# Refining an antibody against ThiS

The starting design is an antibody Fv whose loops lie across the strands of the thiamine biosynthesis protein ThiS from Streptomycetaceae, reaching a helix at one edge.

Target: MTSTVPTRRGPQEGPVRVSVNGEPRLVPPGLSLAALVADLTTASCGVAAALNEAVVPRGQWETTVLGDGDRVEVLTAVQGG

Starting design: VH: QVQLVESGPEMRKPGESLKISCKTSGYNSALYYIAWVRQLPGKGLQWMGIIFSNGSYTRYHPSVQGHVTMSTDSSLTTAYLQWSSLKASDTGIYYCARLPLRSTNPFAFDSWGQGTLVTVSS VL: DIQLTQSPDSLAVSLGERATINCKSSQSLYDSFFGRNTLAWYQHKSGQPPKLLFFWASTRASGVSDRFSGSGSGTDFTLTIDNLQAEDVALYYCQHSDPLQWNFGQGTKLEIK

A model of the two together, with the target as the first chain:
């Protein structure tokens, strides 16, 4: 179902409030999950991300846009030992 | 250590253009905001605008909207503040300040440039 | 739009005494998502850039003397400087930010009496 008059949250409304591993962040509108994860860690593998308690497959990170009130968890695997 | 280094003092006449800069070093993330904050003679600090480092987001204080332009360079290390036509009332000190994306205080400016004195007089 | 009003505009306090600076906002600064008041304090000494003292109203920034304290919530906030030293002479600003604005109070000038 779509509204015929959209709730206006234009690109000039300001950064959105998110939490990342429990820490507050102000994220610019339109920032992808991929960009956020890349800023948090340089690890090329062993990284998992969840958005609002749902795991987001790595192939979807680039197209997952962060919204106001989103809770992001980024997990980096420890060494296999 | 994060440093913001602003361009040097400027003297101009009304109607002239000016572009000042704020170069960031010592931070190994390309994602952050730069704010411009000014202090006019006899006045306190006033935020002018905020720009995300890759240029994808800007927001201006209404008092300077249309009078100044903020931009960043392609290397994501330098932010600019630009006037196409200066006024005598633009005389003041212009600071850049940073809001890092990775910070426990996303609402506070934790690093500041040294300030650029801009003098506009006939 | 949120307005911040500091009081007093200036004050003079004897060395070793307590200075108290108040900041009042036109609206509550409590952010329900973060569970915090989005109020910061800055010190601005002549010839130097501003220096962050507190954020979240009462959280001390790195390198700030324990003589300083920040308190308050909602619309009323206080910066307190105990055992005033000559080096504390400066302008002091409260500052609020939310996703749309980054407003400063008008500033308070602190001098040695």
């Amino acid at each position: 179902m779509t509204s015929t008059v959209p709730t206006r949250r234009g690109p000039q409304e300001g950064p959105v409030r998110v939490s990342v591993n429990g820490e507050p962040r102000l994220v610019p509108p339109g920032l992808s999950l991929a960009a956020l994860v890349a800023d948090l860690t340089t690890a090329s593998c062993g990284v998992a991300a969840a958005l609002n308690e749902a795991v987001v497959p790595r192939g979807q990170w680039e197209t997952t846009v962060l919204g106001d009130g989103d809770r992001v968890e980024v997990l980096t695997a420890v060494q296999g030992g | 250590q994060v440093q913001l280094v602003e361009s040097g003092p400027e003297m101009r006449k009304p109607g002239e253009s000016l572009k000042i800069s704020c170069k960031t070093s010592g931070y190994n993330s390309a994602l952050y905001y730069i704010a411009w904050v000014r202090q006019l003679p006899g006045k306190g600090l006033q935020w002018m605008g905020i720009i995300f480092s890759n240029g994808s987001y800007t927001r201006y204080h209404p008092s300077v909207q249309g009078h100044v332009t903020m931009s960043t360079d392609s290397s994501l290390t330098t932010a600019y503040l630009q006037w196409s036509s200066l006024k005598a009332s633009d005389t003041g000190i212009y600071y850049c300040a940073r809001l890092p994306l990775r910070s426990t205080n996303p609402f506070a400016f934790d690093s500041w440039g040294q300030g650029t004195l801009v003098t506009v007089s006939s | 739009d949120i307005q911040l009003t500091q009081s007093p505009d200036s004050l003079a306090v004897s060395l070793g005494e307590r200075a108290t600076i108040n900041c009042k906002s036109s609206q509550s600064l409590y952010d329900s998502f973060f569970g915090r008041n989005t109020l910061a304090w800055y010190q601005h000494k002549s010839g130097q850039p501003p220096k962050l003292l507190f954020f979240w109203a009462s959280t001390r920034a790195s390198g700030v003397s324990d003589r300083f304290s920040g308190s308050g919530s909602g619309t009323d906030f206080t910066l307190t400087i105990d055992n005033l030293q000559a080096e504390d002479v400066a302008l002091y600003y409260c500052q609020h930010s939310d996703p749309l604005q980054w407003n400063f109070g008008q500033g308070t000038k602190l001098e040695i009496k």

H: and L: mark the antibody's heavy and light chains, and unprefixed residues belong to the target. Numbering is sequential along each chain. The heavy chain covers Pro15 and the stretch from Pro24 to Pro29 and makes polar contacts with helical Asp39, while the light chain surrounds Arg17. All structures and outcomes here are computed predictions, not laboratory measurements.

## Step 1

Q: L:Phe33 rests against Arg17, Val18 and Gly69, and L:Phe34 against Arg17 and Pro24. What follows from changing L:phenylalanine 33 to alanine and L:phenylalanine 34 to isoleucine?

A: The pair scores below the starting design. Alanine only grazes Arg17, and isoleucine only grazes Pro24. The rings probably supply broad surfaces for the arginine to lie against.

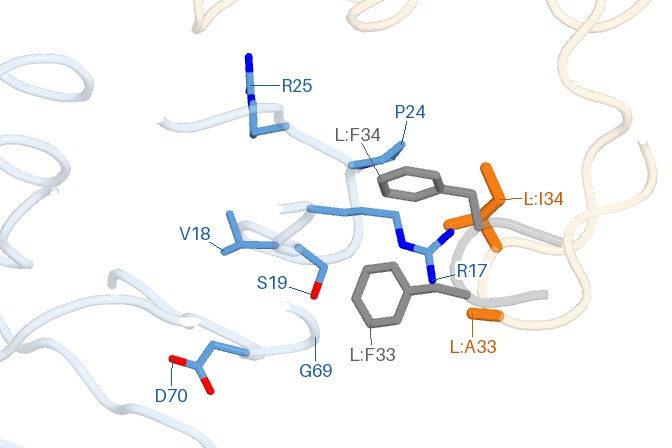
L:Phenylalanine 33 to alanine and L:phenylalanine 34 to isoleucine near Arg17 and Pro24, with old side chains gray, new ones orange and target residues blue. Throughout, dashed lines are the polar contacts of just the one model drawn; some don't hold up in repeat predictions, and the text doesn't count them.

## Step 2

Q: H:Leu101 touches Val27 and hydrogen-bonds through its backbone to Arg25; L:Pro99 meets Pro15 and Arg17. How do H:leucine 101 to lysine and L:proline 99 to isoleucine fare?

A: Together they are predicted to be deleterious. Lysine forms a salt bridge with Asp39 but sits near positive Arg25, and isoleucine loses Pro15. Repulsion or lost packing could be responsible.

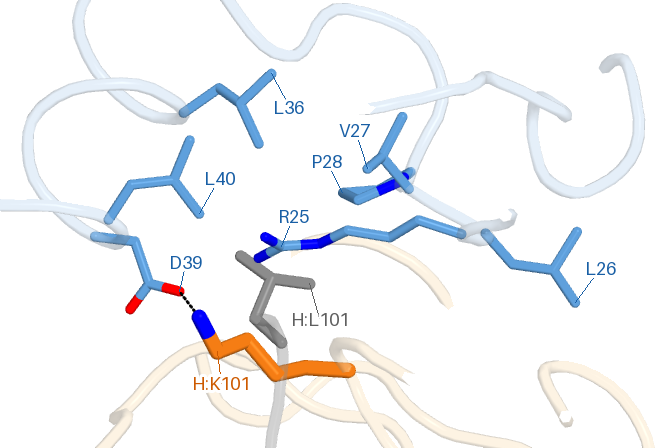
H:Leucine 101 to lysine, with Arg25, Val27 and Asp39.

## Step 3

Q: H:Leu31 leans on Asp39. Does H:leucine 31 to methionine matter?

A: It is predicted to be neutral and is not kept. Methionine retains Asp39 and also reaches the target's Leu31, suggesting that either hydrophobic side chain serves.

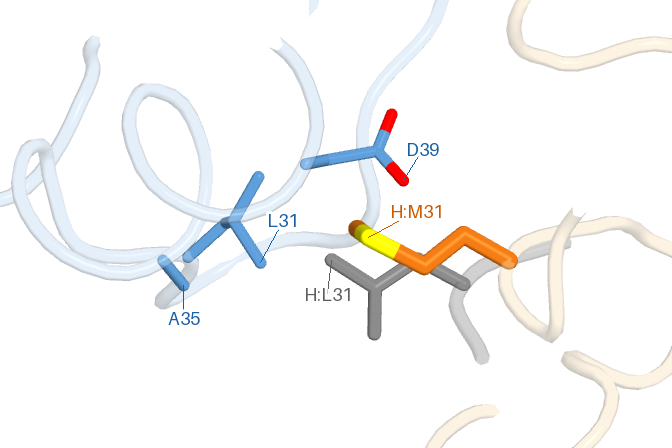
H:Leucine 31 to methionine, with the target's Leu31, Ala35 and Asp39.

## Step 4

Q: H:Tyr57, in CDR-H2, spans Gly14, Pro15, Pro28 and Pro29. What about H:tyrosine 57 to threonine?

A: The variant is inferior by the score. Threonine keeps only Pro29, and H:Tyr33 loses Leu26. A short side chain apparently cannot bridge these target loops.

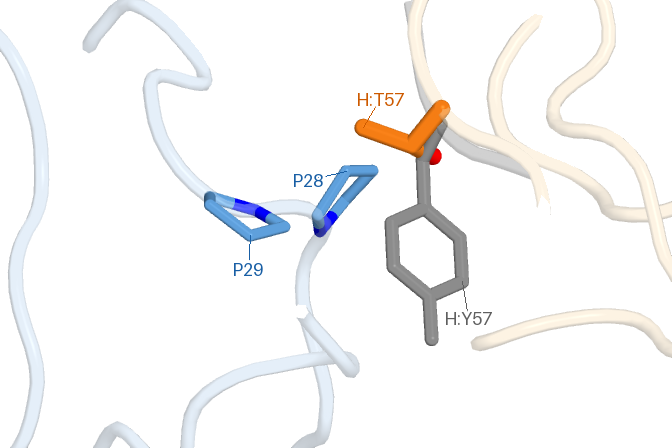
H:Tyrosine 57 to threonine near Pro28 and Pro29, with the old binder overlaid on the new pose.

## Step 5

Q: H:Tyr33 touches Pro15 and Leu26, hydrogen-bonding to the latter's backbone; H:Phe107 also meets Leu26. What comes of H:tyrosine 33 to phenylalanine with H:phenylalanine 107 to proline?

A: The pair scores about level, so the working design stays. Phenylalanine loses the hydrogen bond but adds Val27 and Pro28, while proline retains Leu26. Extra packing may offset the missing hydroxyl.

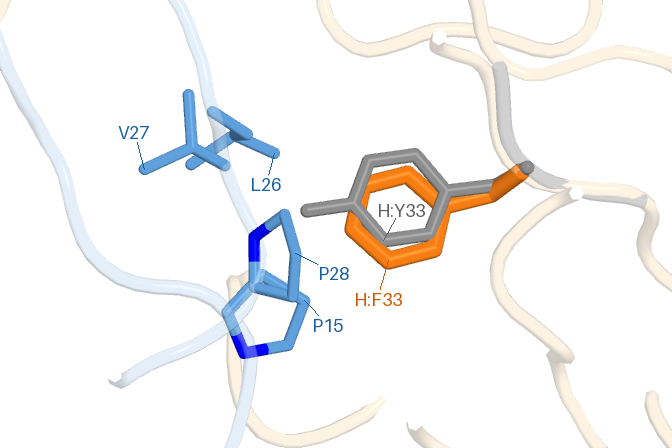
H:Tyrosine 33 to phenylalanine near Leu26, Val27 and Pro28, with the old binder overlaid on the new pose.

## Step 6

Q: H:Leu31 still rests on Asp39. What does H:leucine 31 to aspartate do?

A: It scores below the working design. The pose shifts, the new aspartate meets Pro28, and H:Ser29 loses its hydrogen bond to Asp39. Since uncharged methionine is tolerated, repulsion between carboxylates is a likely cause.

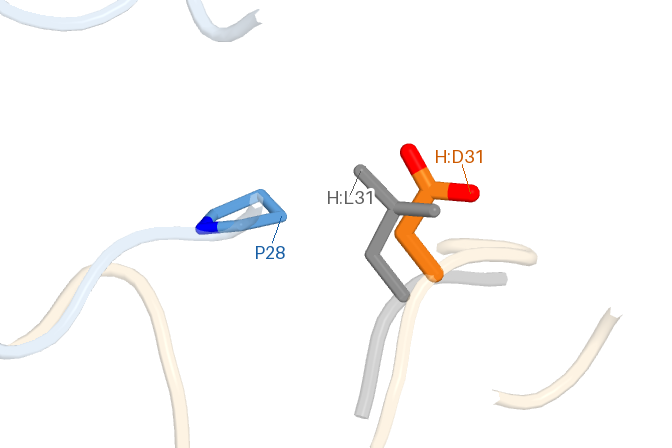
H:Leucine 31 to aspartate near Pro28, with the old binder overlaid on the new pose.

## Step 7

Q: H:Thr104 skims Glu23 and Pro24, while L:Pro99 contacts Pro15 and Arg17. How do H:threonine 104 to proline and L:proline 99 to glycine fare?

A: The pair is predicted to be beneficial and enters the working design. Proline brushes Pro24, glycine brushes Pro15 and Leu26, and L:Trp102 settles against Leu26. Such light contacts hint at an effect on loop shape, from either substitution or both.

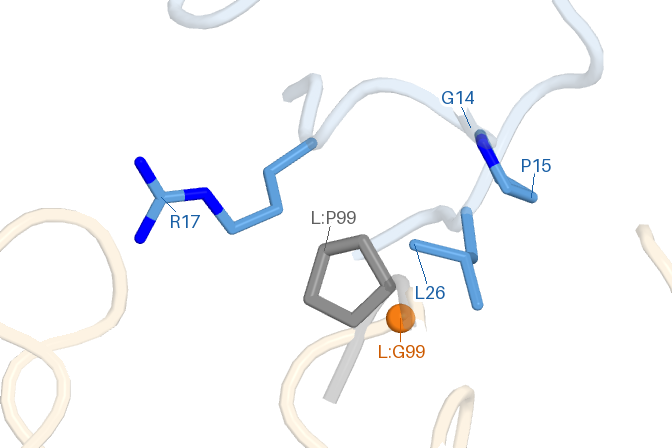
L:Proline 99 to glycine, with Pro15, Arg17 and Leu26.

## Step 8

Q: H:Ala30 has no consistent target contact, and L:Gly99 scarcely reaches Pro15 and Leu26. What about H:alanine 30 to proline with L:glycine 99 to alanine?

A: The variant scores above the working design and replaces it. Alanine lies against Leu26, which L:Trp102 releases, and proline grazes Asp39. The added methyl group or stiffer loops may help, but the effects cannot be separated.

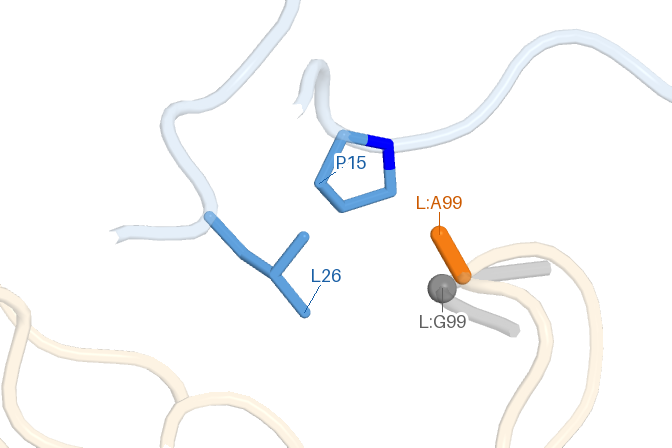
L:Glycine 99 to alanine, with Pro15 and Leu26.

## Step 9

Q: H:Leu101, in CDR-H3, contacts Val27 and bonds through its backbone to Arg25. What follows from H:leucine 101 to alanine?

A: The result is superior by the score and is carried forward. Alanine nestles against Leu26, their backbones hydrogen-bond, and H:Tyr33 gains a bond to the Val27 backbone. Although H:Arg102 and H:Pro106 lose some contacts, the smaller side chain probably lets the loop fit the strand more closely.

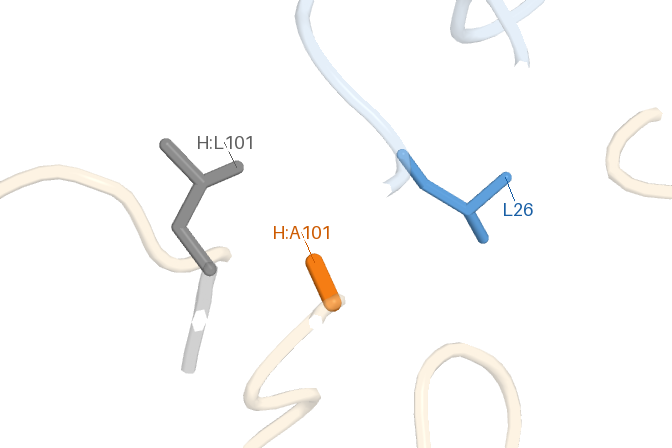
H:Leucine 101 to alanine near Leu26, with the old binder overlaid on the new pose.

## Step 10

Q: H:Phe52, in CDR-H2, sits on Pro28. How does H:phenylalanine 52 to methionine compare?

A: It scores far below the working design. Methionine still touches Pro28, but H:Tyr33 loses its bonds to the Leu26 and Val27 backbone. The rigid ring may position its neighbours in a way a flexible chain cannot.

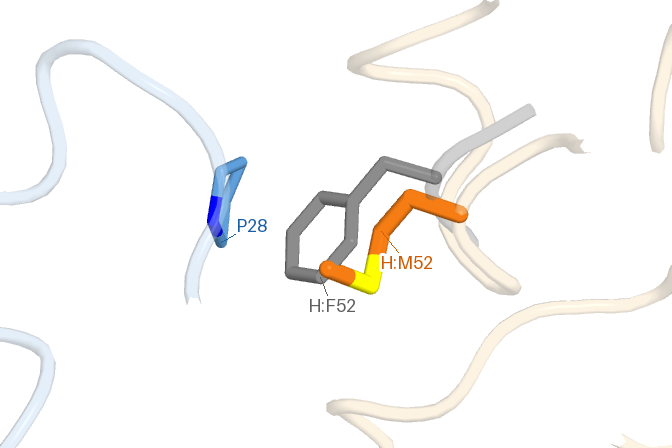
H:Phenylalanine 52 to methionine, with Pro28.

## Step 11

Q: H:Tyr57 now bonds to the Glu13 backbone besides covering the prolines; L:Phe33 contacts Arg17, Val18, Ser19, Gly69 and Arg71. What about H:tyrosine 57 to phenylalanine with L:phenylalanine 33 to asparagine?

A: The combination is predicted to be deleterious. H:Phe57 keeps the packing but loses the bond, and asparagine trades its whole patch for a hydrogen bond to Asp68. Either loss could matter.

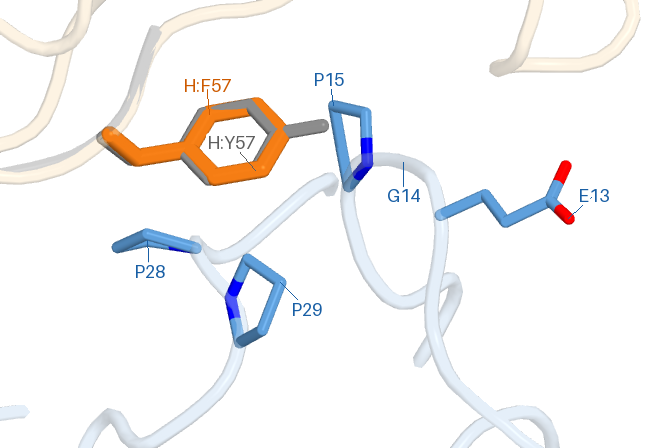
H:Tyrosine 57 to phenylalanine, with Glu13, Pro15, Pro28 and Pro29.

## Step 12

Q: H:Tyr33 touches Pro15 and Pro28 and bonds to the Leu26 and Val27 backbone; H:Phe52 shares Pro28. What comes of H:tyrosine 33 to phenylalanine with H:phenylalanine 52 to leucine?

A: The variant is inferior by the score. H:Phe33 swaps hydrogen bonds for packing, leucine retains Pro28, and H:Ala101 loses Leu26. Steps 5 and 10 point toward the missing ring at H:52, though this pair cannot prove it.

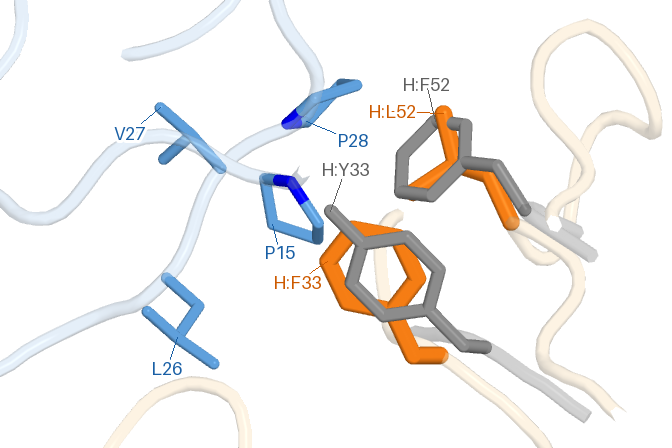
H:Tyrosine 33 to phenylalanine and H:phenylalanine 52 to leucine near Leu26 and Pro28, with the old binder overlaid on the new pose.

## Step 13

Q: H:Tyr33 bonds to the strand backbone, and L:Phe34 touches Arg17, Pro24 and Leu26. How do H:tyrosine 33 to phenylalanine and L:phenylalanine 34 to tryptophan fare?

A: They are predicted to be neutral and are not kept. Tryptophan adds Val18 and Arg25 but leaves Leu26, while H:Phe33 packs without hydrogen bonds. Gains and losses may cancel.

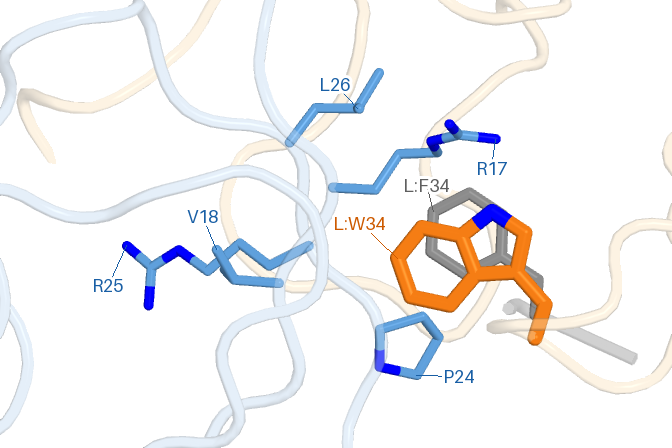
L:Phenylalanine 34 to tryptophan, with Arg17, Val18, Pro24 and Arg25.

## Step 14

Q: H:Ser103 touches and hydrogen-bonds to Glu23 and the Pro24 backbone; L:Trp56 grazes Pro24. What about H:serine 103 to methionine with L:tryptophan 56 to phenylalanine?

A: The pair scores about level, leaving the working design unchanged. Methionine keeps only packing with Pro24, and L:Phe56 has no lasting contact. New packing by H:Phe52, L:Phe33 and L:Phe34 may compensate.

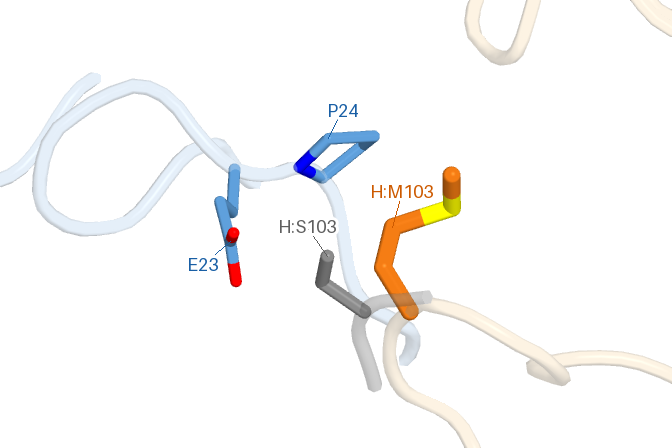
H:Serine 103 to methionine, with Glu23 and Pro24.

## Step 15

Q: L:Leu100 rests on Arg9, while H:Tyr33 bonds to Leu26 and Val27. What follows from H:tyrosine 33 to phenylalanine with L:leucine 100 to glutamine?

A: The predicted effect is neutral, and neither is adopted. Glutamine bonds to the Gly14 backbone and H:Arg59 meets Glu13 and Gly14, perhaps balancing the bonds lost at Leu26 and Val27.

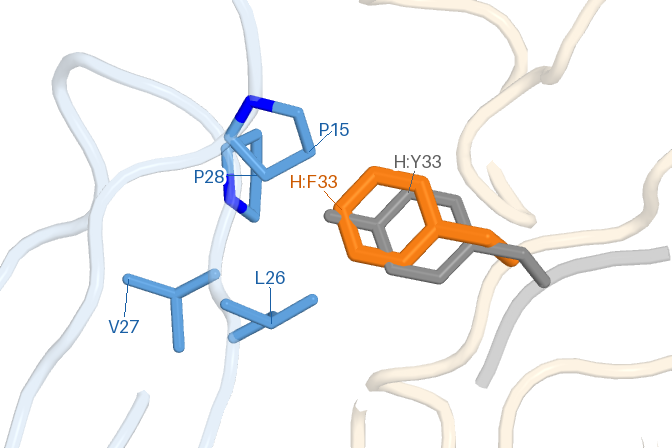
H:Tyrosine 33 to phenylalanine, with Pro15, Leu26, Val27 and Pro28.

## Step 16

Q: H:Ser103 holds Glu23 and Pro24, and L:Asp31 forms a salt bridge with Arg17. How do H:serine 103 to isoleucine and L:aspartate 31 to glutamine compare?

A: They score far below the working design. Isoleucine merely touches Glu23, and glutamine makes no stable contact. Since step 14 tolerates losing serine's bonds, the broken salt bridge is a plausible cause, though isoleucine's branching may also hurt.

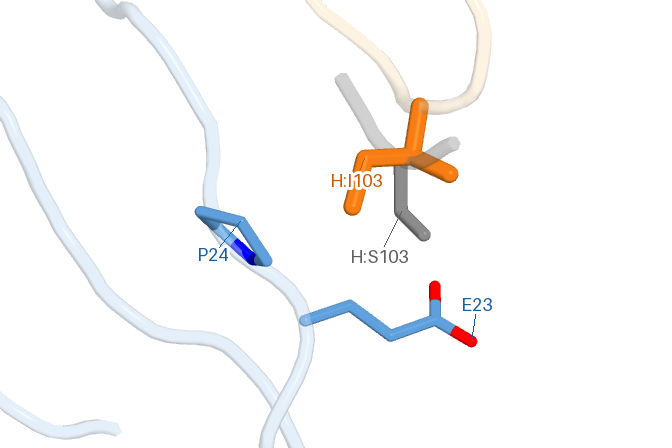
H:Serine 103 to isoleucine, with Glu23 and Pro24.

## The resulting design

The best design comes from step 9 and scores far above the start. It carries H:alanine 30 to proline, H:leucine 101 to alanine, H:threonine 104 to proline and L:proline 99 to alanine.

Final design: VH: QVQLVESGPEMRKPGESLKISCKTSGYNSPLYYIAWVRQLPGKGLQWMGIIFSNGSYTRYHPSVQGHVTMSTDSSLTTAYLQWSSLKASDTGIYYCARLPARSPNPFAFDSWGQGTLVTVSS VL: DIQLTQSPDSLAVSLGERATINCKSSQSLYDSFFGRNTLAWYQHKSGQPPKLLFFWASTRASGVSDRFSGSGSGTDFTLTIDNLQAEDVALYYCQHSDALQWNFGQGTKLEIK

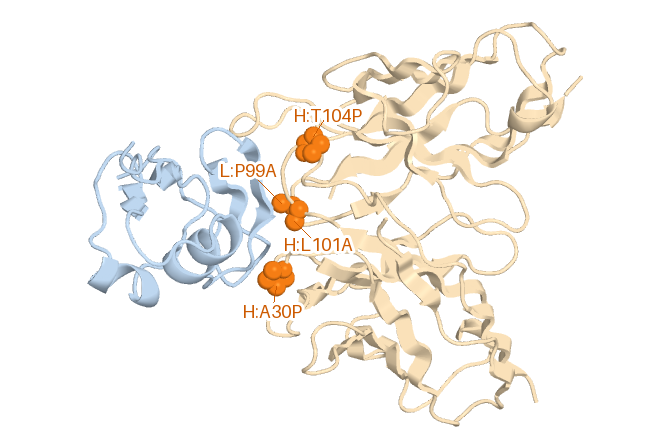
The final complex, with the target pale blue, the binder pale orange and side chains that differ from the start as orange spheres.

## What this target wants

The predictions favor aromatic rings over the target's prolines, especially H:Phe52 on Pro28 and H:Tyr57 across Pro15, Pro28 and Pro29. At H:33, tyrosine bonds to the strand backbone, though phenylalanine is tolerated in most pairings tried.

Beside Leu26 they favor small side chains: alanine at H:101 and, less certainly, at L:99. Prolines at H:30 and H:104 accompany gains but are never tested alone. Near Asp39, H:31 suits leucine or methionine. Around Arg17, paired substitutions support keeping rings at L:33 and L:34 and a negative charge at L:31.

The predictions argue against replacing these rings with nonaromatic side chains, putting an acid beside Asp39, or crowding the strand at H:101.